We start with a 78-residue minibinder that has no clearly predicted way of sitting on its target, a bacterial HicB family antitoxin from a type II toxin-antitoxin system.

Here is the target: MLYRIPLVFTPQPEGGYTVTSPVLPELITEGDTLEEANANVRDALDAVLELYAEQRRPLPAGIAVPAQGEVVWSDSLVPCR

And here is the starting design: SPYLSPALIRRHLAFQGAPSISVEPVLRYLVEEPGSKGRPRERARAVAADGRRYIVTIIYYEEDPRRQVVSARPEPPQ

A model of the two together, with the target as the first chain:
């Protein structure tokens, strides 16, 4: 099962990014660089999913990706060299 | 508790759009239970300024205590 989670990267005045999701209010993390923020998002997301399972809460509608037969699109943020 | 910070909880409640009117959680006690994947967690009751009560669950996803997931949900009536 795949989930497509929209993310918002907000630049911080001191440098780095705060990362939130409009569909997962509990997902709040940050990083001093884009690379660090992306890594922290993966760890924070795993913890949010554990929280939902523990609380027996359904995940938001519309983020599940169909399991078969469809192209899955995605985006990636990478630093410019 | 080094893991349970009223300021961090208040920050998370604001981002989650919790009850906006003068919400200032007051943490009463801590209950630690291991999760299904063994991540450390804390659970507490918070009381907002308007008297509404919440169950706050905090899961720590890294060794740094600033790396946490916070959920605040209305406490069921007793």
């Amino acid at each position: 099962m795949l989930y497509r989670i929209p993310l918002v990267f907000t630049p911080q005045p001191e440098g780095g990014y705060t990362v939130t999701s409009p569909v997962l209010p509990e997902l709040i993390t940050e990083g001093d660089t884009l690379e660090e923020a992306n890594a922290n998002v993966r760890d924070a997301l795993d913890a949010v999913l554990e929280l939902y399972a523990e609380q027996r809460r359904p995940l938001p509608a519309g983020i599940a990706v169909p399991a078969q037969g469809e192209v899955v699109w995605s985006d990636s943020l990478v630093p410019c060299r | 508790s080094p893991y349970l910070s009223p300021a961090l909880i208040r920050r998370h409640l604001a981002f989650q759009g919790a009850p906006s009117i003068s919400v200032e959680p007051v943490l009463r006690y801590l209950v630690e239970e291991p999760g299904s994947k063994g991540r450390p967690r804390e659970r507490a009751r918070a009381v907002a300024a308007d008297g509404r009560r919440y169950i706050v669950t905090i899961i720590y996803y890294e060794e740094d205590p600033r790396r946490q997931v916070v959920s605040a949900r209305p406490e069921p009536p007793q």

Every structure and effect on binding here is computed, not measured. Each candidate is made from the best design so far, the working design, and mutations are always in the binder.

We begin with P25D and R73F, together a predicted gain for binding. A definite pose emerges, with F73, on the binder's third strand, resting against target Q55 and R57. D25, on the second helix, makes no lasting contact. Removing an arginine near target R57 may ease repulsion, but we cannot separate the mutations. Both enter the working design.

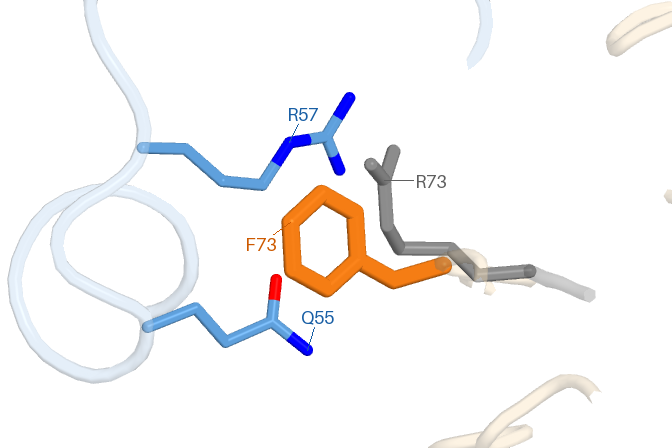
R73F beside target Q55 and R57, with the old side chain gray, the new one orange and target residues blue. The close-ups each come from a single predicted structure, whose polar contacts are dashed; the text counts only contacts that most of the models share.

With R11D and R66N, predicted affinity is far lower than the working design's. R11, on the first helix, lay against target I28, while loop residue R66 touched target E30 and formed salt bridges with D32 and E36. Now the pose is uncertain, perhaps because both mutations make the binder more negative toward an acidic surface.

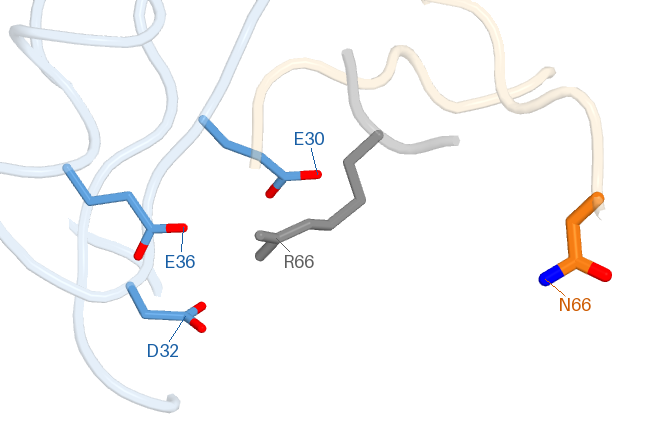
R66N laid onto the earlier pose, with target E30, D32 and E36.

The F15Y candidate is predicted to be a weaker binder than the working design. F15, on the first helix, sat against target T20 and I28; with tyrosine, no reliable pose remains. The added hydroxyl may be costly to bury there.

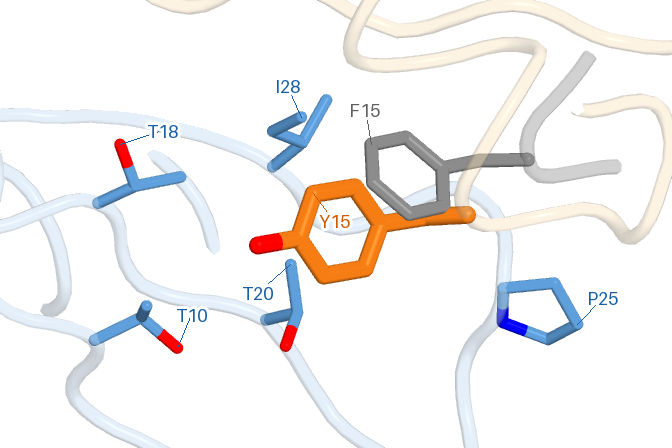
F15Y near target T18, T20, P25 and I28.

The modeled complex suggests that Q68F leaves binding about unchanged. Either side chain only grazes target I28 from this loop, so the ring seems to find little to grip. Binder R66 also loses its salt bridge to target E36. We keep glutamine.

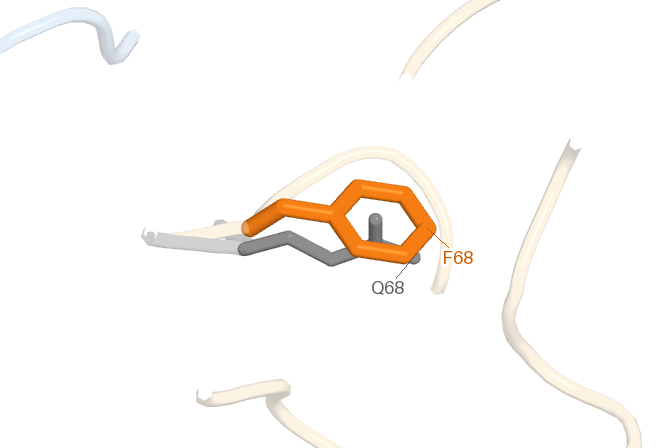
Q68F, with no target residue close enough to draw.

Carrying V69F, the modeled complex appears less stable than the working design's. This third-strand valine nestled against A44 and V48 on the target's helix, and with phenylalanine the pose becomes uncertain. The ring is probably too bulky for that spot.

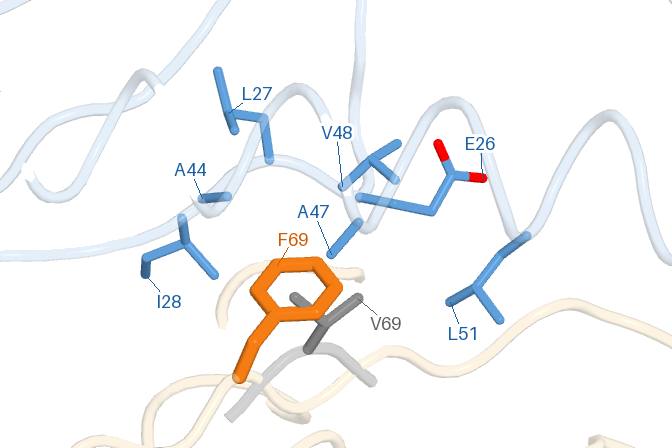
V69F among target I28, A44, A47, V48 and L51.

Q16N with R39N is a large predicted loss for binding. Q16, on the first helix, leaned on target P25 and E26. Loop residue R39 lay over target A47 and formed salt bridges with D43, D46 and E50. The candidate has no dependable pose. A short, neutral asparagine cannot replace those bridges, though either mutation could be responsible.

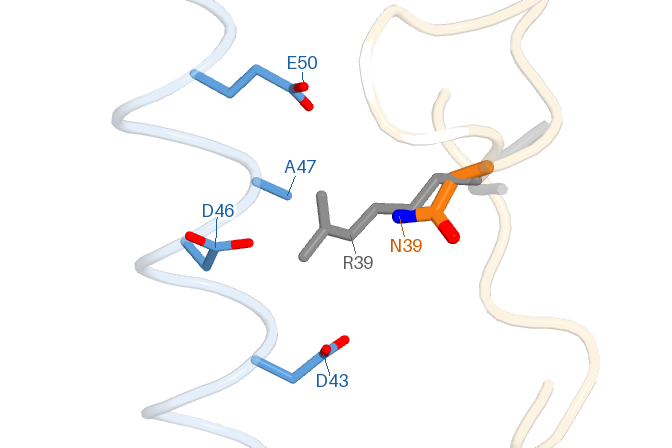
R39N laid onto the earlier pose, with target D43, D46, A47 and E50.

For S71T, computed affinity is higher than the working design's. Serine, on the third strand, only brushed the target, whereas threonine settles against its E26 and L51, plausibly because the extra methyl fills a gap. Binder T57 gains a hydrogen bond to target Q55, and binder F73 reaches target L51 and Y52. A like-charge pairing of binder E33 with target E54 disappears, as does R66's bridge to target E36. We carry S71T forward.

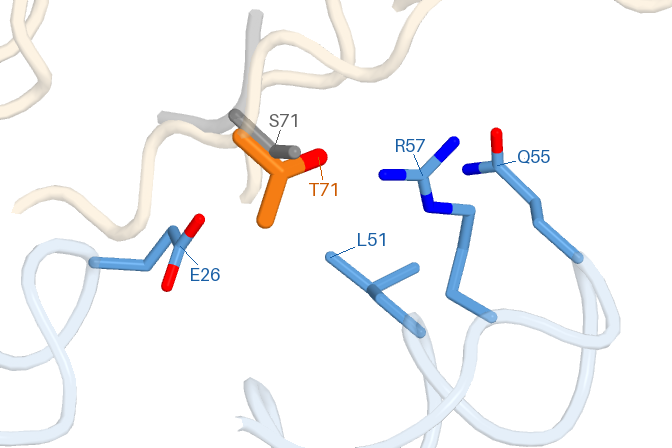
S71T with target E26, L51, Q55 and R57.

Built from that working design, the candidate with Y61N and V69M is predicted to bind far more weakly. Loop residue Y61 lay against target D43 and hydrogen-bonded to it, while V69 touched target A44. Afterward there is no clear pose. The lost tyrosine, the longer methionine, or both may be the cause.

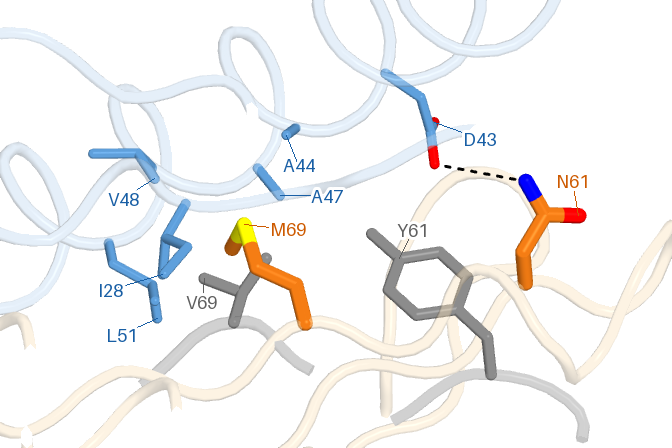
V69M and Y61N near target I28, D43, A44 and V48.

The model suggests that R67F loosens binding. This loop arginine gave target N40 a hydrogen bond and D43 a salt bridge; phenylalanine holds no consistent contact. Binder R39 and Y61 also lose their bonds to D43. New salt bridges form elsewhere, but apparently cannot make up for this polar network.

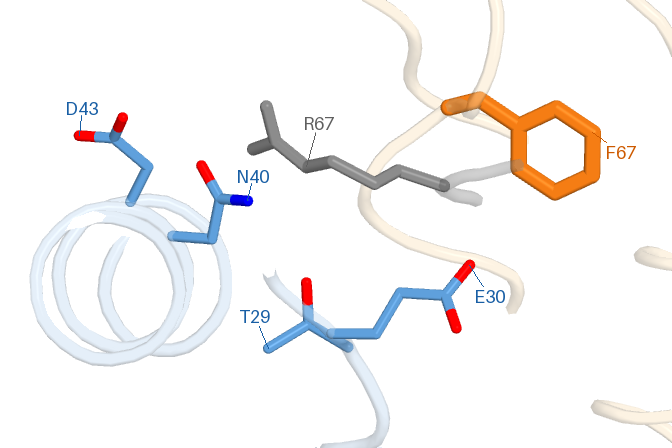
R67F with target T29, E30, N40 and D43.

With I59V, the modeled complex appears about as stable as the working design's. Isoleucine, on the second strand, pressed against target L51, and the shorter valine hardly reaches it. That contact seems dispensable, but without a gain the working design stays as it is.

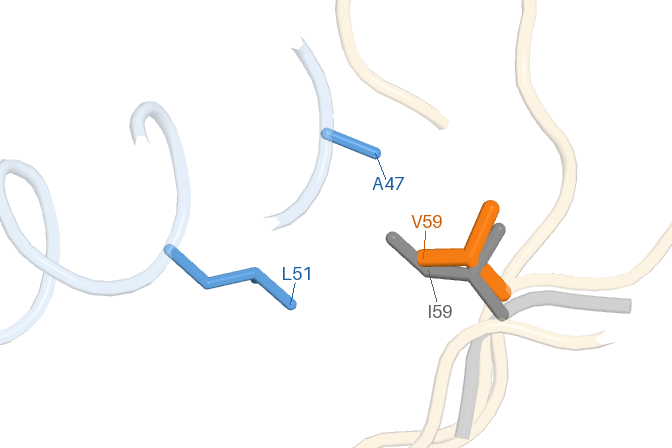
I59V beside target A47 and L51.

Q16Y with P74E is a heavy loss for predicted binding. Y16 keeps glutamine's contacts with target P25 and E26 and adds a hydrogen bond to the E26 backbone. On the third strand, P74 skimmed target R57, while E74 makes no stable contact, and binder T57 loses its hydrogen bond to target Q55. We cannot assign blame, but notice that a new hydrogen bond guarantees nothing.

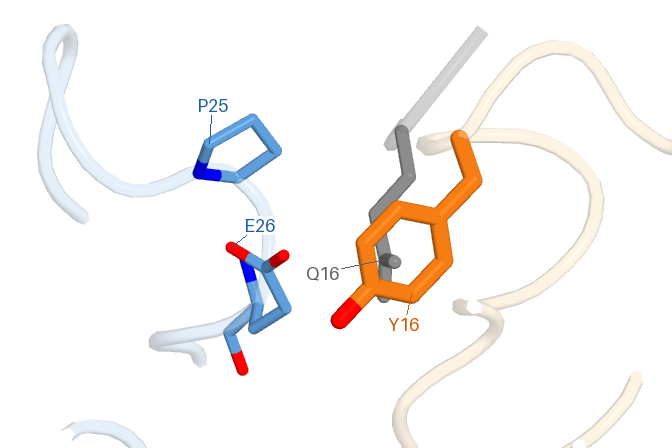
Q16Y beside target P25 and E26.

The Q68M candidate's predicted affinity is higher than the working design's. Methionine, like glutamine, only grazes target I28, so its own contacts do not explain this. Its neighbor V69 gains contact with target V48, hinting at an indirect effect. Q68M joins the working design.

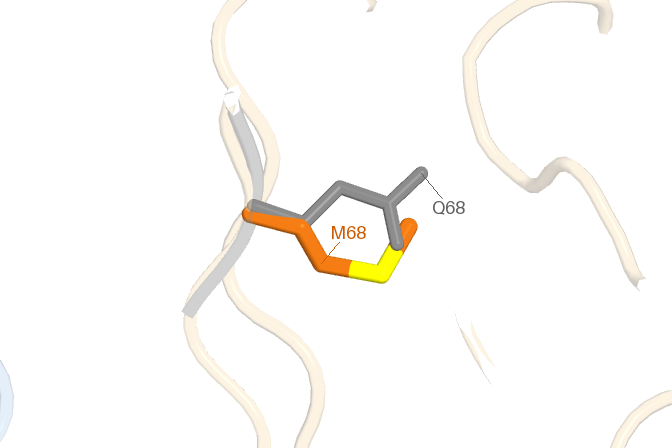
Q68M, with no target residue near enough to show.

Next comes V70S, predicted to be by far the weaker binder. Valine and serine alike scarcely touch target E26, so the contacts offer no explanation. Valine favors strands, and it may help hold the binder's third strand in shape.

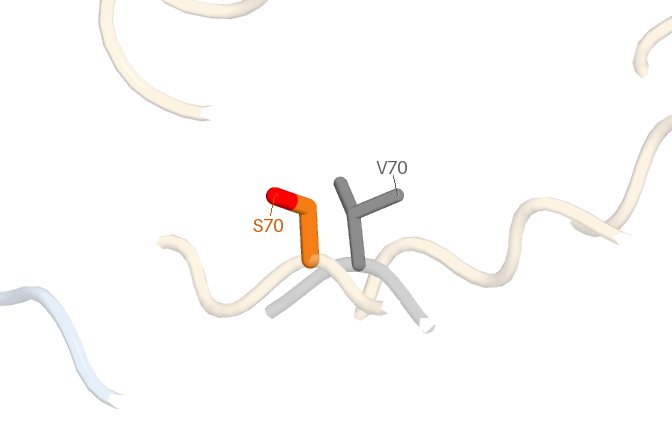
V70S, with no target residue within drawing range.

The modeled complex suggests that F73Y loosens binding. Phenylalanine lay against target L51, Y52, Q55 and R57; tyrosine keeps only Q55 and R57. Binder T71 replaces T57 in hydrogen-bonding to target Q55, and the backbone of binder P74 loses its bond to target R57. The hydroxyl may draw the ring off the hydrophobic part of this patch.

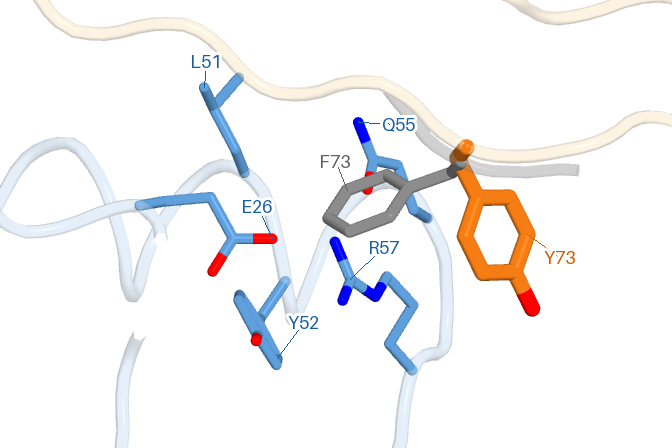
F73Y among target L51, Y52, Q55 and R57.

Carrying A49D and I59V, the complex is predicted to be more stable than the working design's. Loop position 49 has no persistent target contact before or after, and valine again eases off target L51. Since I59V was neutral in an earlier design, A49D may be contributing, but it is never tested alone and the contacts leave the gain unexplained. We keep both.

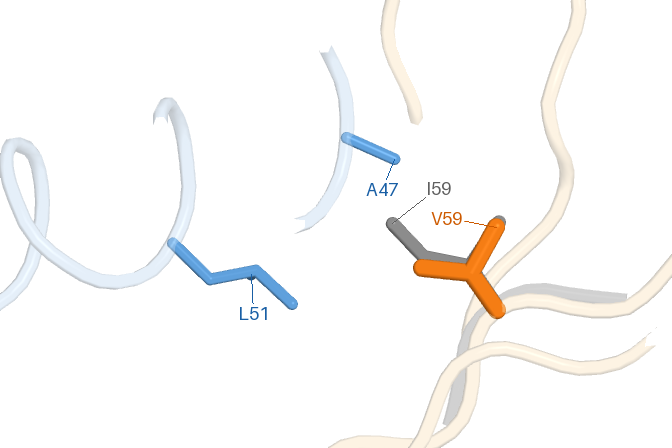
I59V facing target A47 and L51.

T57Y with R67N is a large predicted loss. On the second strand, tyrosine preserves threonine's contact with target L51 and hydrogen bond to Q55. N67 still touches target N40, but hydrogen-bonds to T29 instead and gives up the salt bridge to D43. Binder R39 and Y61 again lose their bonds to D43. The echo of R67F points toward the missing arginine, without clearing T57Y.

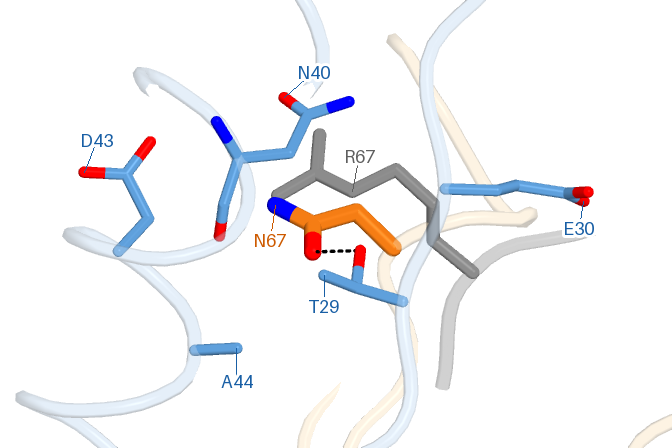
R67N with target T29, E30, N40, D43 and A44.

With V69A, computed affinity is lower than the working design's. Valine fitted against target A44 and V48, while alanine only brushes A47 and V48. Binder R41 gains a salt bridge to target E50, and binder V59 meets target L51, but alanine probably leaves its own site underfilled.

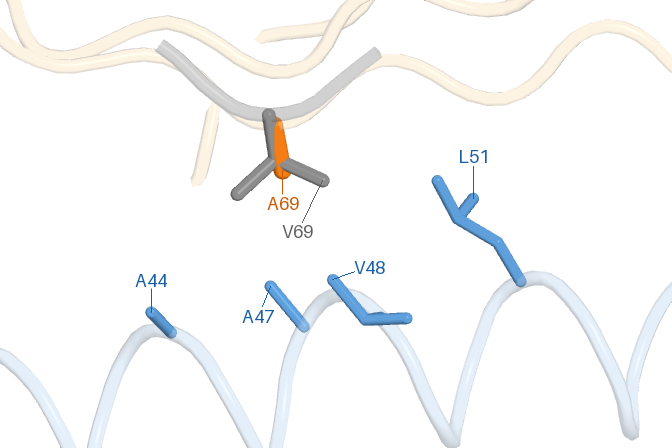
V69A near target A44, A47, V48 and L51.

The candidate combining R66I and F73A is expected to be much the weaker binder. Isoleucine still touches target E30 but forfeits arginine's salt bridges to E30 and D32. Alanine loses the ring's contact with target Y52 and hardly reaches Q55 and R57. Binder D64 also ends up near the like charge of target E30. Either mutation could account for the drop.

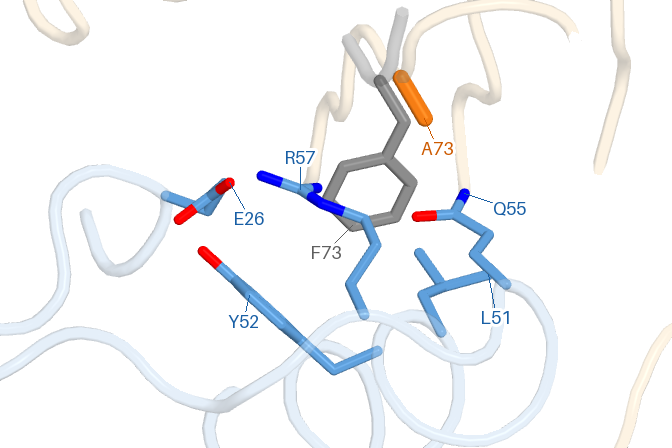
F73A with target L51, Y52, Q55 and R57.

So the best design overall carries P25D, A49D, I59V, Q68M, S71T and R73F. It has a confidently modeled interface and is predicted to bind far better than the start.

Here is its sequence: SPYLSPALIRRHLAFQGAPSISVEDVLRYLVEEPGSKGRPRERARAVADDGRRYIVTIVYYEEDPRRMVVTAFPEPPQ

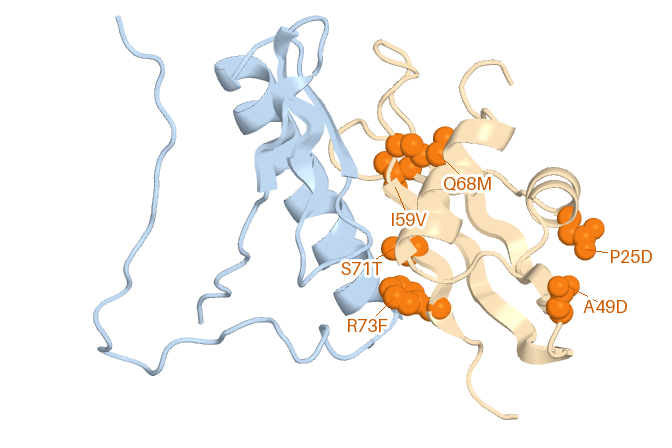
The whole final complex, target pale blue and binder pale orange, with side chains that differ from the start as orange spheres.

What, then, does this target want? The predictions favor positive charge facing its acidic surface: binder R39 toward target D43, D46 and E50, R66 toward E30 and D32, and R67, alongside Y61, toward D43. Of these, only R67 is tested alone.

They also favor closely fitted side chains along the third strand: valine at 69 against target A44 and V48, threonine at 71 against E26 and L51, and phenylalanine at 73 against Y52, Q55 and R57. On the first helix, they prefer phenylalanine at 15 against target T20. Binder M68 and V70 are favored despite little direct contact.

And they argue against stripping away those arginines, adding a hydroxyl to either phenylalanine, putting serine at 70, or making position 69 much larger or smaller than valine.